Side-chain changes in a minibinder against a bacterial DUF5069 protein

The target was a bacterial DUF5069 domain-containing protein, with the sequence: MSMKNKGKDLTKEAPRSPHEKIGGFVIIARAIDKCRAELWGKAGEYRFDCPLDNYLFSFKGLKGADVKKFVETGASDGEIVEWVKKNGMPKTEAEIAEWSKTIAVNNYSSEPDSKSWLEGENRRLGLQKDGTLFDMLDADDATCFKGGSNVCL

Its site combined helices and loops bearing acidic, basic and nonpolar side chains. The starting design was a 94-residue minibinder: MFIPYSKLSEREKRLRLLEMAKEVFRRMDEELKKDPDAKEKLKEIFEEAFKRYLGDVKVDVDKAFEAFYKTYKSSPYSKYAYRFLRRKLEKVIN

This is the structural model for those sequences.
Amino acid sequence: MSMKNKGKDLTKEAPRSPHEKIGGFVIIARAIDKCRAELWGKAGEYRFDCPLDNYLFSFKGLKGADVKKFVETGASDGEIVEWVKKNGMPKTEAEIAEWSKTIAVNNYSSEPDSKSWLEGENRRLGLQKDGTLFDMLDADDATCFKGGSNVCL
Amino acid sequence: MFIPYSKLSEREKRLRLLEMAKEVFRRMDEELKKDPDAKEKLKEIFEEAFKRYLGDVKVDVDKAFEAFYKTYKSSPYSKYAYRFLRRKLEKVIN
């Protein structure tokens, strides 16, 4: 029986940035960190299978619950990425790269309620009004884990 | 047995609100999947959780629910992390 991969304690440090890629996919590194932390009861204020993660899951035609079941087997990052590539809707490397580029610059310009919320968070964080969701999430994480401690909790 | 919210340290207050946010999110999300118009059921869920977690807090609970519900229902992005919901709870009780 393989040993469980623990990952990070998200009560003490942030998950990987949504910008970080594995196998060409943005979001997936962060999703893996959150998934492992949920399985350990160490997710803190983070949520696996949130709307961010579901950009990836919808792109691949996957369900977050099935991804979680595979992560629970103790799979490595590489094994999880291979599973994601092999399951769901097939995507070429070019399609993955284009999706990653497109989603990374998303600022909800065509979604008024989401845009308004993001602009409010950007203002709170001192970011440009039309800044991206990814950059807002990185900045918010930094406010909670500055100086090597979780000042949000 | 349950320490009143007002007597908690600042960190304990945040943890209390985090647990409330998790419970409220789970229960409200389940109800909205069954019935997108389930506002009265969501209010019951919020009020029950408010009594359990924040029973000593002196605010107009109806107004707190309306403020919370407006963000929760109309913006799925408060669901990116429980931290955003916890901050909303902090705002509606202060």

The binder's first helix lay against target G44, E45, R47, C152 and L153. Its loop around positions 77 to 80 met target P51, Y108 and W117, and its fourth helix reached target E45, Y46, D140 and D141. All structures and effects on binding were computed, and none was measured.

Round 1 applied F25Y/S74G to the starting design. In the binder's first helix, F25 had rested on target R47, while S74, in the third, had grazed target D113. Predicted binding rose, and the variant became the working design. Y25 kept the packing and added a hydrogen bond to R47, and binder R83 gained a salt bridge to target E45. The new hydroxyl plausibly helped, although its effect was not separated from that of the glycine.

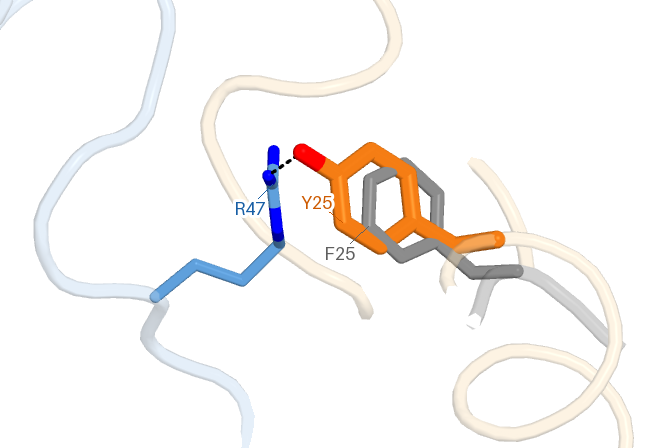
F25Y beside target R47, with the old side chain in gray, the new one in orange and the target in blue. In every panel, a dashed line is a polar contact in that particular model; some don't hold up in repeat predictions, and the text doesn't count them.

Round 2 tested R14V/P76Y. Binder R14, in the first helix, had hydrogen-bonded to the backbone of target C152 and L153, and loop residue P76 had skimmed target P51 and S114. The variant was expected to bind far more weakly than the working design. It could not be placed reliably on the target, leaving the cause unresolved.

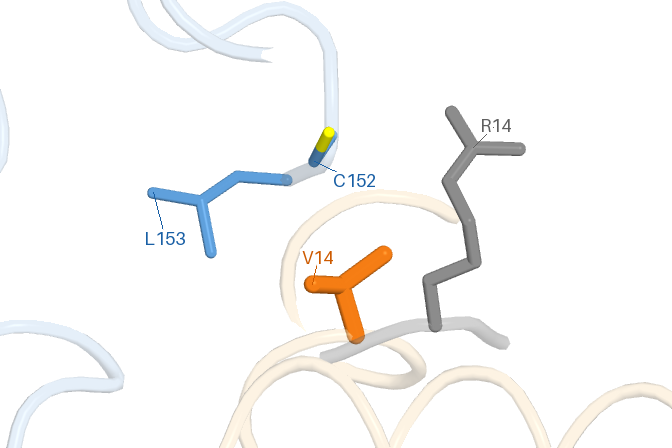
R14V with target C152 and L153.

Round 3 combined R14W/R86M. Like R14, binder R86 in the fourth helix had touched target C152 and L153, and it had also formed a salt bridge with target E45. The changes made modelled binding far worse. W14 still contacted C152 and L153, but M86 hardly reached E45, suggesting that the lost charge pair contributed.

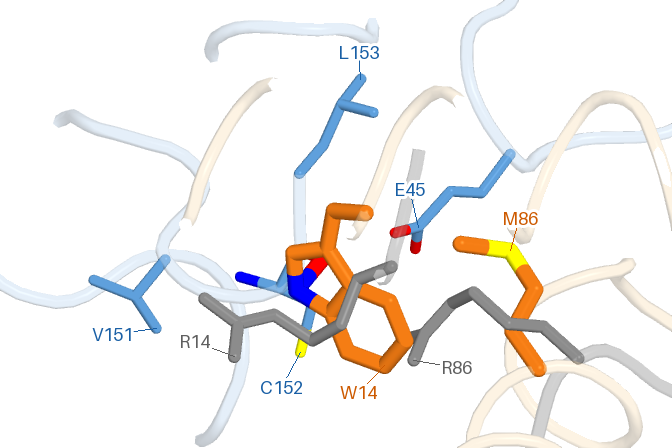
R14W/R86M with target E45, V151, C152 and L153.

Round 4 introduced R14M/F84I, changing R14 along with the fourth-helix ring that had lain against target W117, E121, M136, L137 and D140. Predicted binding dropped sharply, and no dependable pose emerged. A smaller, branched isoleucine may have covered this broad patch poorly, though it was not tested alone.

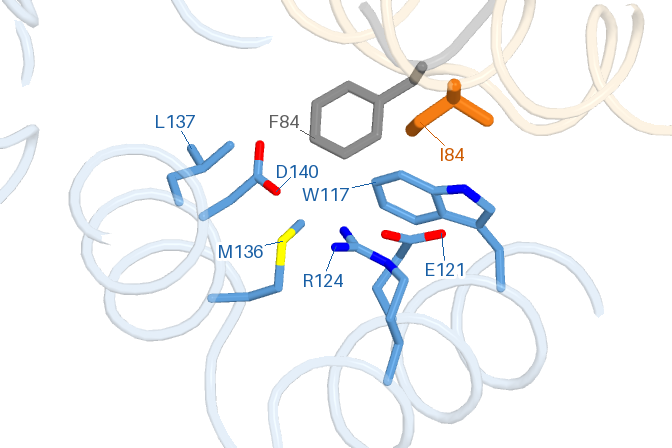
F84I, laid onto the earlier design's pose, with target W117, E121, M136, L137 and D140.

Round 5 tried Y80R/R83M. In the binder loop, Y80 had contacted target P51, W117 and L133 and hydrogen-bonded to Y108. In the fourth helix, R83 had formed salt bridges with target E45, D140 and D141 and a hydrogen bond with Y46. Binding was expected to be far weaker than the working design's. The complex was poorly defined, but methionine would presumably have left that acidic cluster without its central positive partner.

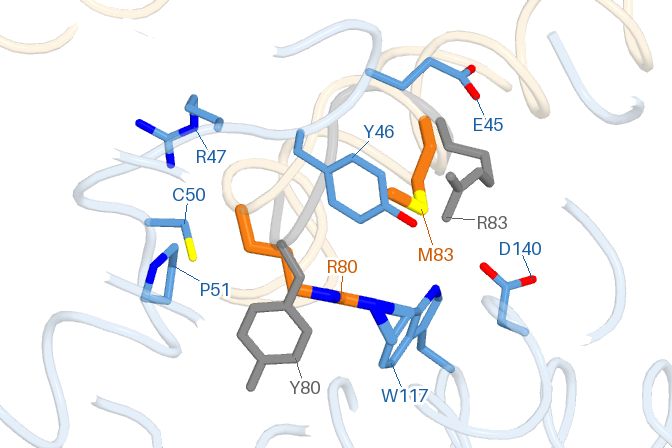
Y80R/R83M with target E45, Y46, P51, W117 and D140.

Round 6 made the changes Y80F/A81R, removing the hydroxyl that had bonded to target Y108 and enlarging an alanine that had sat against target Y46. The binder was predicted to bind far worse. F80 touched target L133 and L137, no longer P51 or W117. R81 paired with target D140 and D141 but also approached the positive target R30, so repulsion or crowding may have outweighed the new salt bridges.

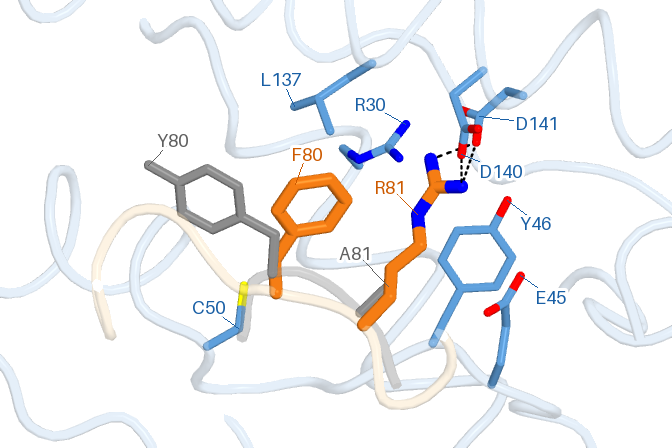
Y80F/A81R with target R30, Y46, L137, D140 and D141.

Round 7, R83Y/R86M, replaced both binder arginines that had paired with target E45. Computed binding fell steeply, with no trustworthy placement of the binder. Neither replacement carried a charge, which probably left the fourth helix ill matched to the acidic surface.

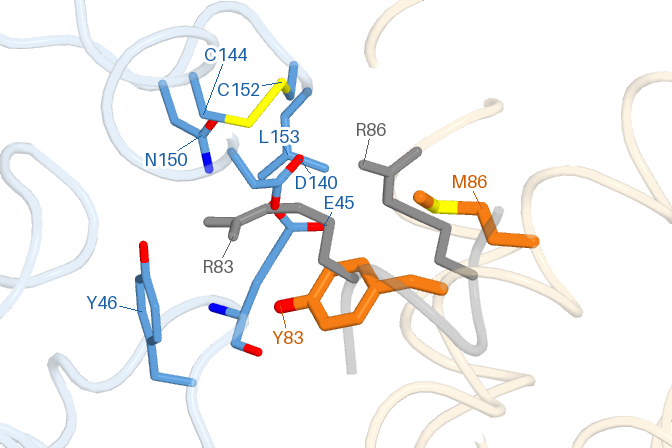
R83Y/R86M, laid onto the earlier design's pose, with target E45, Y46, D140 and L153.

Round 8, Y80V/R83I, put branched hydrophobic residues where the binder had contacted target W117 and the acidic cluster, respectively. The variant was expected to bind much more weakly than the working design. Its contacts could not be assigned, but isoleucine could supply none of arginine's polar interactions, a likely part of the cost.

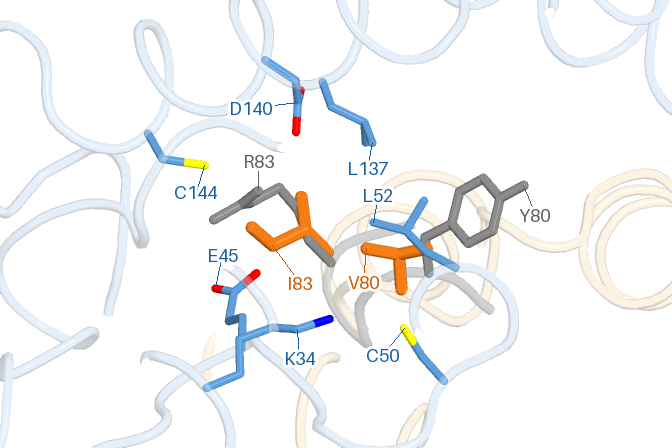
Y80V/R83I with target K34, E45, L52, L137 and D140.

Round 9 examined Y77A/R83E. Binder Y77, in the loop, had leaned on target Y108, S114 and W117, while R83 had faced the acidic cluster. The pair made predicted binding far worse and left the pose uncertain. Both the loss of the ring and the placement of a carboxylate among carboxylates could have contributed.

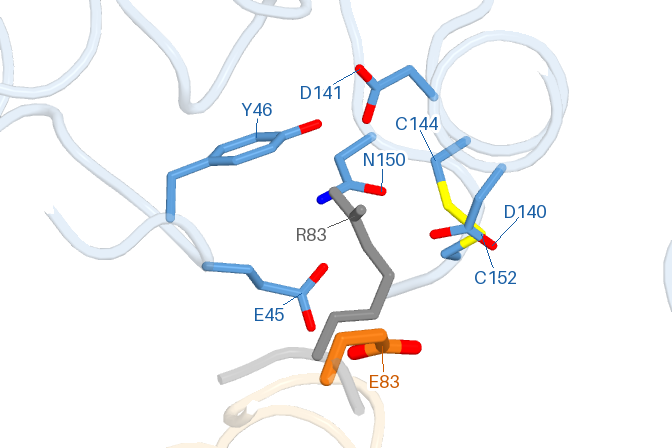
R83E, laid onto the earlier design's pose, with target E45, Y46, D140 and D141.

Round 10 tested Y82R/R83N. Next to R83, binder Y82 had packed against target E45, Y46 and R47 and shared a backbone hydrogen bond with E45. Modelled binding dropped greatly, and no reliable arrangement was found. An arginine one position earlier apparently could not stand in for R83, although the missing tyrosine may also have mattered.

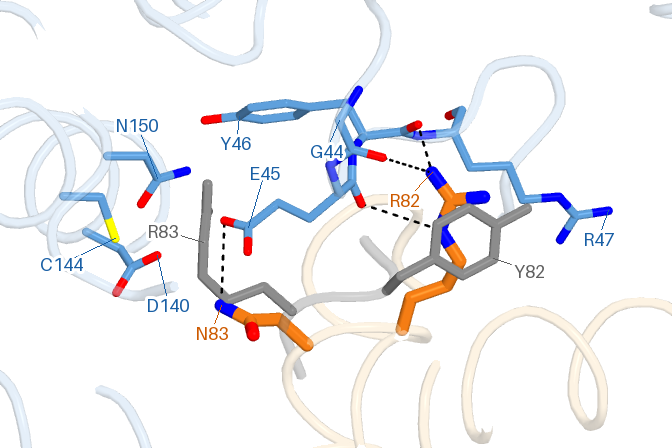
Y82R/R83N with target E45, Y46, R47 and D140.

Round 11 applied P76R/Y80S to the binder loop, where P76 had made only glancing contact and Y80 had engaged target P51, Y108, W117 and L133. Binding was expected to be stronger than the working design's, and both changes were carried forward. Neither new residue made firm contact, but binder S78 now packed against target W117, and binder R87 against target R124. The direct contacts did not explain the gain; removing a rigid proline and a bulky ring may have let the loop settle differently.

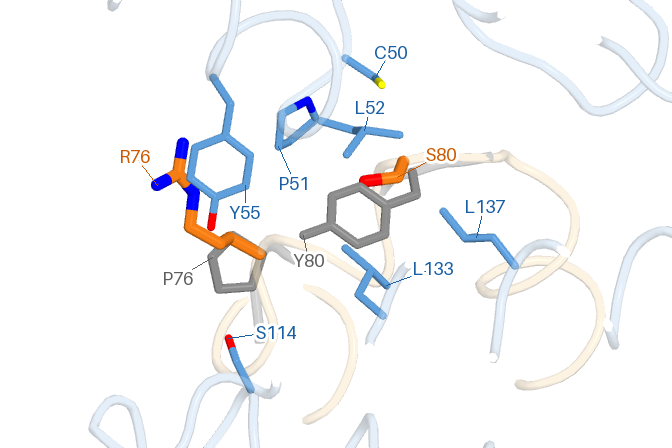
P76R/Y80S with target C50, P51, L52, S114 and L133.

Round 12 introduced S75A/K79D. Binder S75, in the third helix, had touched target S114 and W117, while K79, in the loop, had only brushed target R47, C50 and P51. The changes made predicted binding far better and entered the working design. A75 stayed against W117. D79 formed salt bridges with target R30 and K34, packed against L52 and shared a backbone hydrogen bond with R47, while binder Y77 gained a hydrogen bond to target E111. Matching an acid to this basic patch was the likeliest explanation, though alanine may also have favored the helix.

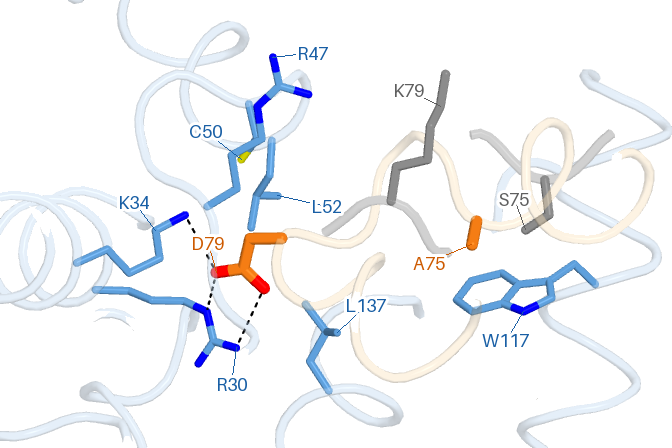
S75A/K79D, with the old binder laid onto the new pose, beside target R30, K34, R47, L52 and W117.

Round 13 tried G74R/D79N. The backbone of binder G74 had hydrogen-bonded to target S114, and D79 had paired with target R30 and K34. Computed binding fell sharply. R74 contacted target D113 and W117, but N79 lost the salt bridges and merely grazed target C50 and L52. Because asparagine resembles aspartate in size, this pointed to the importance of the charge, without excluding a cost from R74.

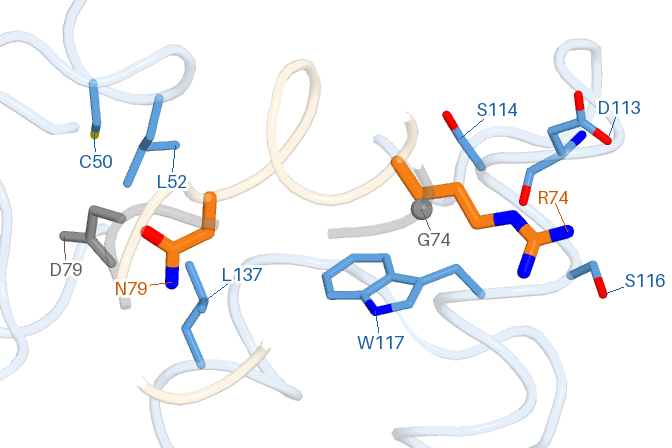
G74R/D79N with target C50, L52, D113, S114 and W117.

Round 14 combined R14G/S80T. By then binder R14 had been bonding to and resting on target L153, and S80 had come to lie against target Y46. Expected binding was on par with that of the working design, which was retained. T80 preserved the Y46 contact, whereas G14 scarcely reached L153. The R14 side chain therefore seemed dispensable in this background, unless threonine offset its loss.

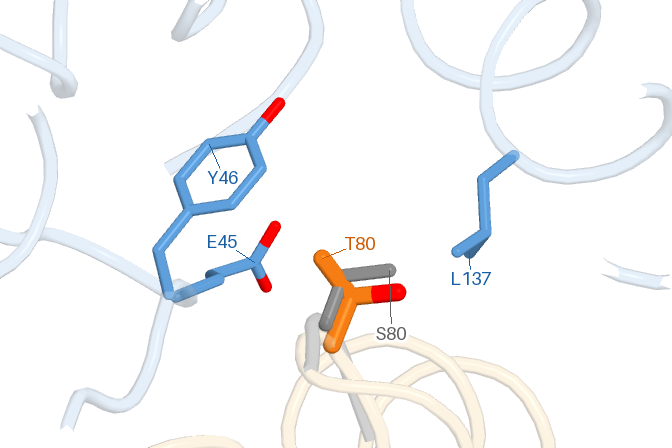
S80T with target E45, Y46 and L137.

Round 15 examined L15S/Y77L. Binder L15, in the first helix, had lightly touched target L153, while Y77 had packed among target P51, Y55, Y108 and E111 and hydrogen-bonded to the last. The changes worsened modelled binding. S15 had no lasting contact, and L77 kept only P51 and Y108, suggesting that tyrosine's reach and hydroxyl were useful there.

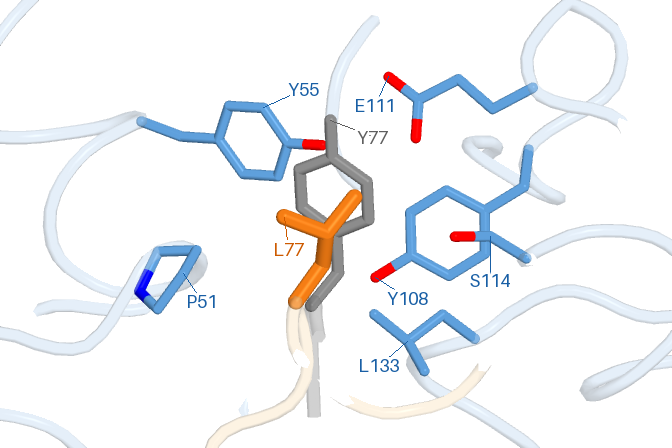
Y77L with target P51, Y55, Y108 and E111.

Round 16 tested K33E/S80G. Binder K33, in the first helix, had made no consistent contact, and S80 had rested on target Y46. Predicted binding dropped. E33 likewise found no partner, G80 only skimmed target E45, and binder Y77 lost its packing with target Y55 and Y108 and its hydrogen bond to E111. Glycine may have loosened the loop, though the charge reversal could not be ruled out.

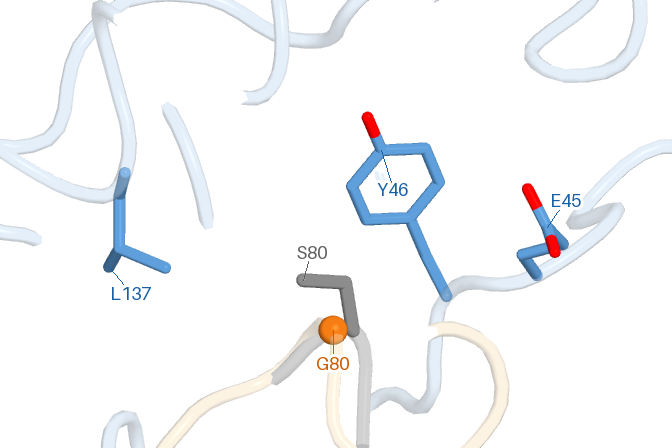
S80G with target E45, Y46 and L137.

Round 17 introduced Y25V/A75F. Binder Y25 had packed against and hydrogen-bonded to target R47, and A75 had sat on target W117. The variant was expected to bind more weakly than the working design. V25 hardly reached R47, and F75 contacted R47 in place of W117. Valine was probably too short for its position, and phenylalanine perhaps too large.

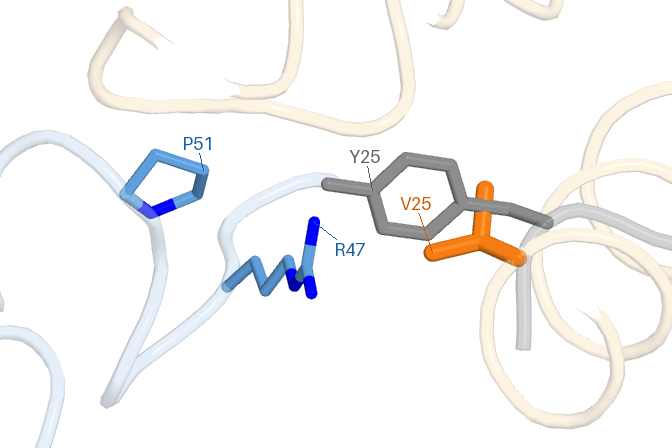
Y25V with target R47 and P51.

Round 18, D79N/R83E, altered the binder residues that had paired with the target's basic patch and acidic cluster, respectively. The changes made predicted binding far worse, and no credible pose was obtained. Neutralizing one charge and reversing the other presumably spoiled the match at both places.

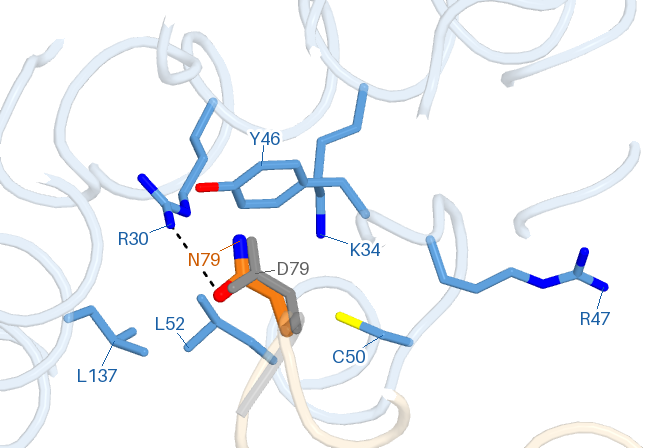
D79N with target R30, K34, R47 and L52.

The best design overall was that of round 12, which carried F25Y/S74G/S75A/P76R/K79D/Y80S and was predicted to bind far better than the start. Its sequence was: MFIPYSKLSEREKRLRLLEMAKEVYRRMDEELKKDPDAKEKLKEIFEEAFKRYLGDVKVDVDKAFEAFYKTYKGARYSDSAYRFLRRKLEKVIN

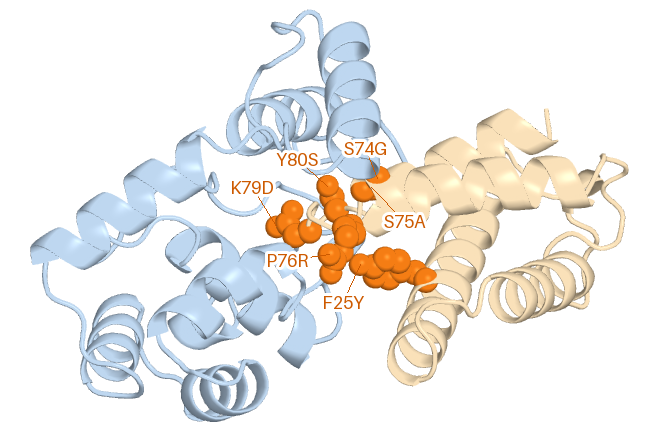
The whole final complex, with the target in pale blue, the binder in pale orange and the side chains that differ from the start as orange spheres.

Taken together, the predictions favored a binder that matched the target's oppositely charged patches: aspartate at binder position 79 for target R30 and K34, and arginine at 83 for target E45, D140 and D141, supported by binder R86 at E45. They also favored aromatic side chains around these charges, with binder Y25 on target R47, binder Y77 among target P51, Y55, Y108 and E111, and binder F84 on target W117 and M136. Because changes came in pairs, each assignment remained an inference.

Elsewhere the predictions favored small residues, namely alanine at binder position 75 against target W117 and serine or threonine at 80 against target Y46, while position 14 could accept glycine in the final background. They argued against neutralizing or reversing the binder's charges at 79, 83 and 86, replacing its rings at 25, 77 and 84 with aliphatic side chains, adding bulk at 75 or 81, and placing glycine at 80.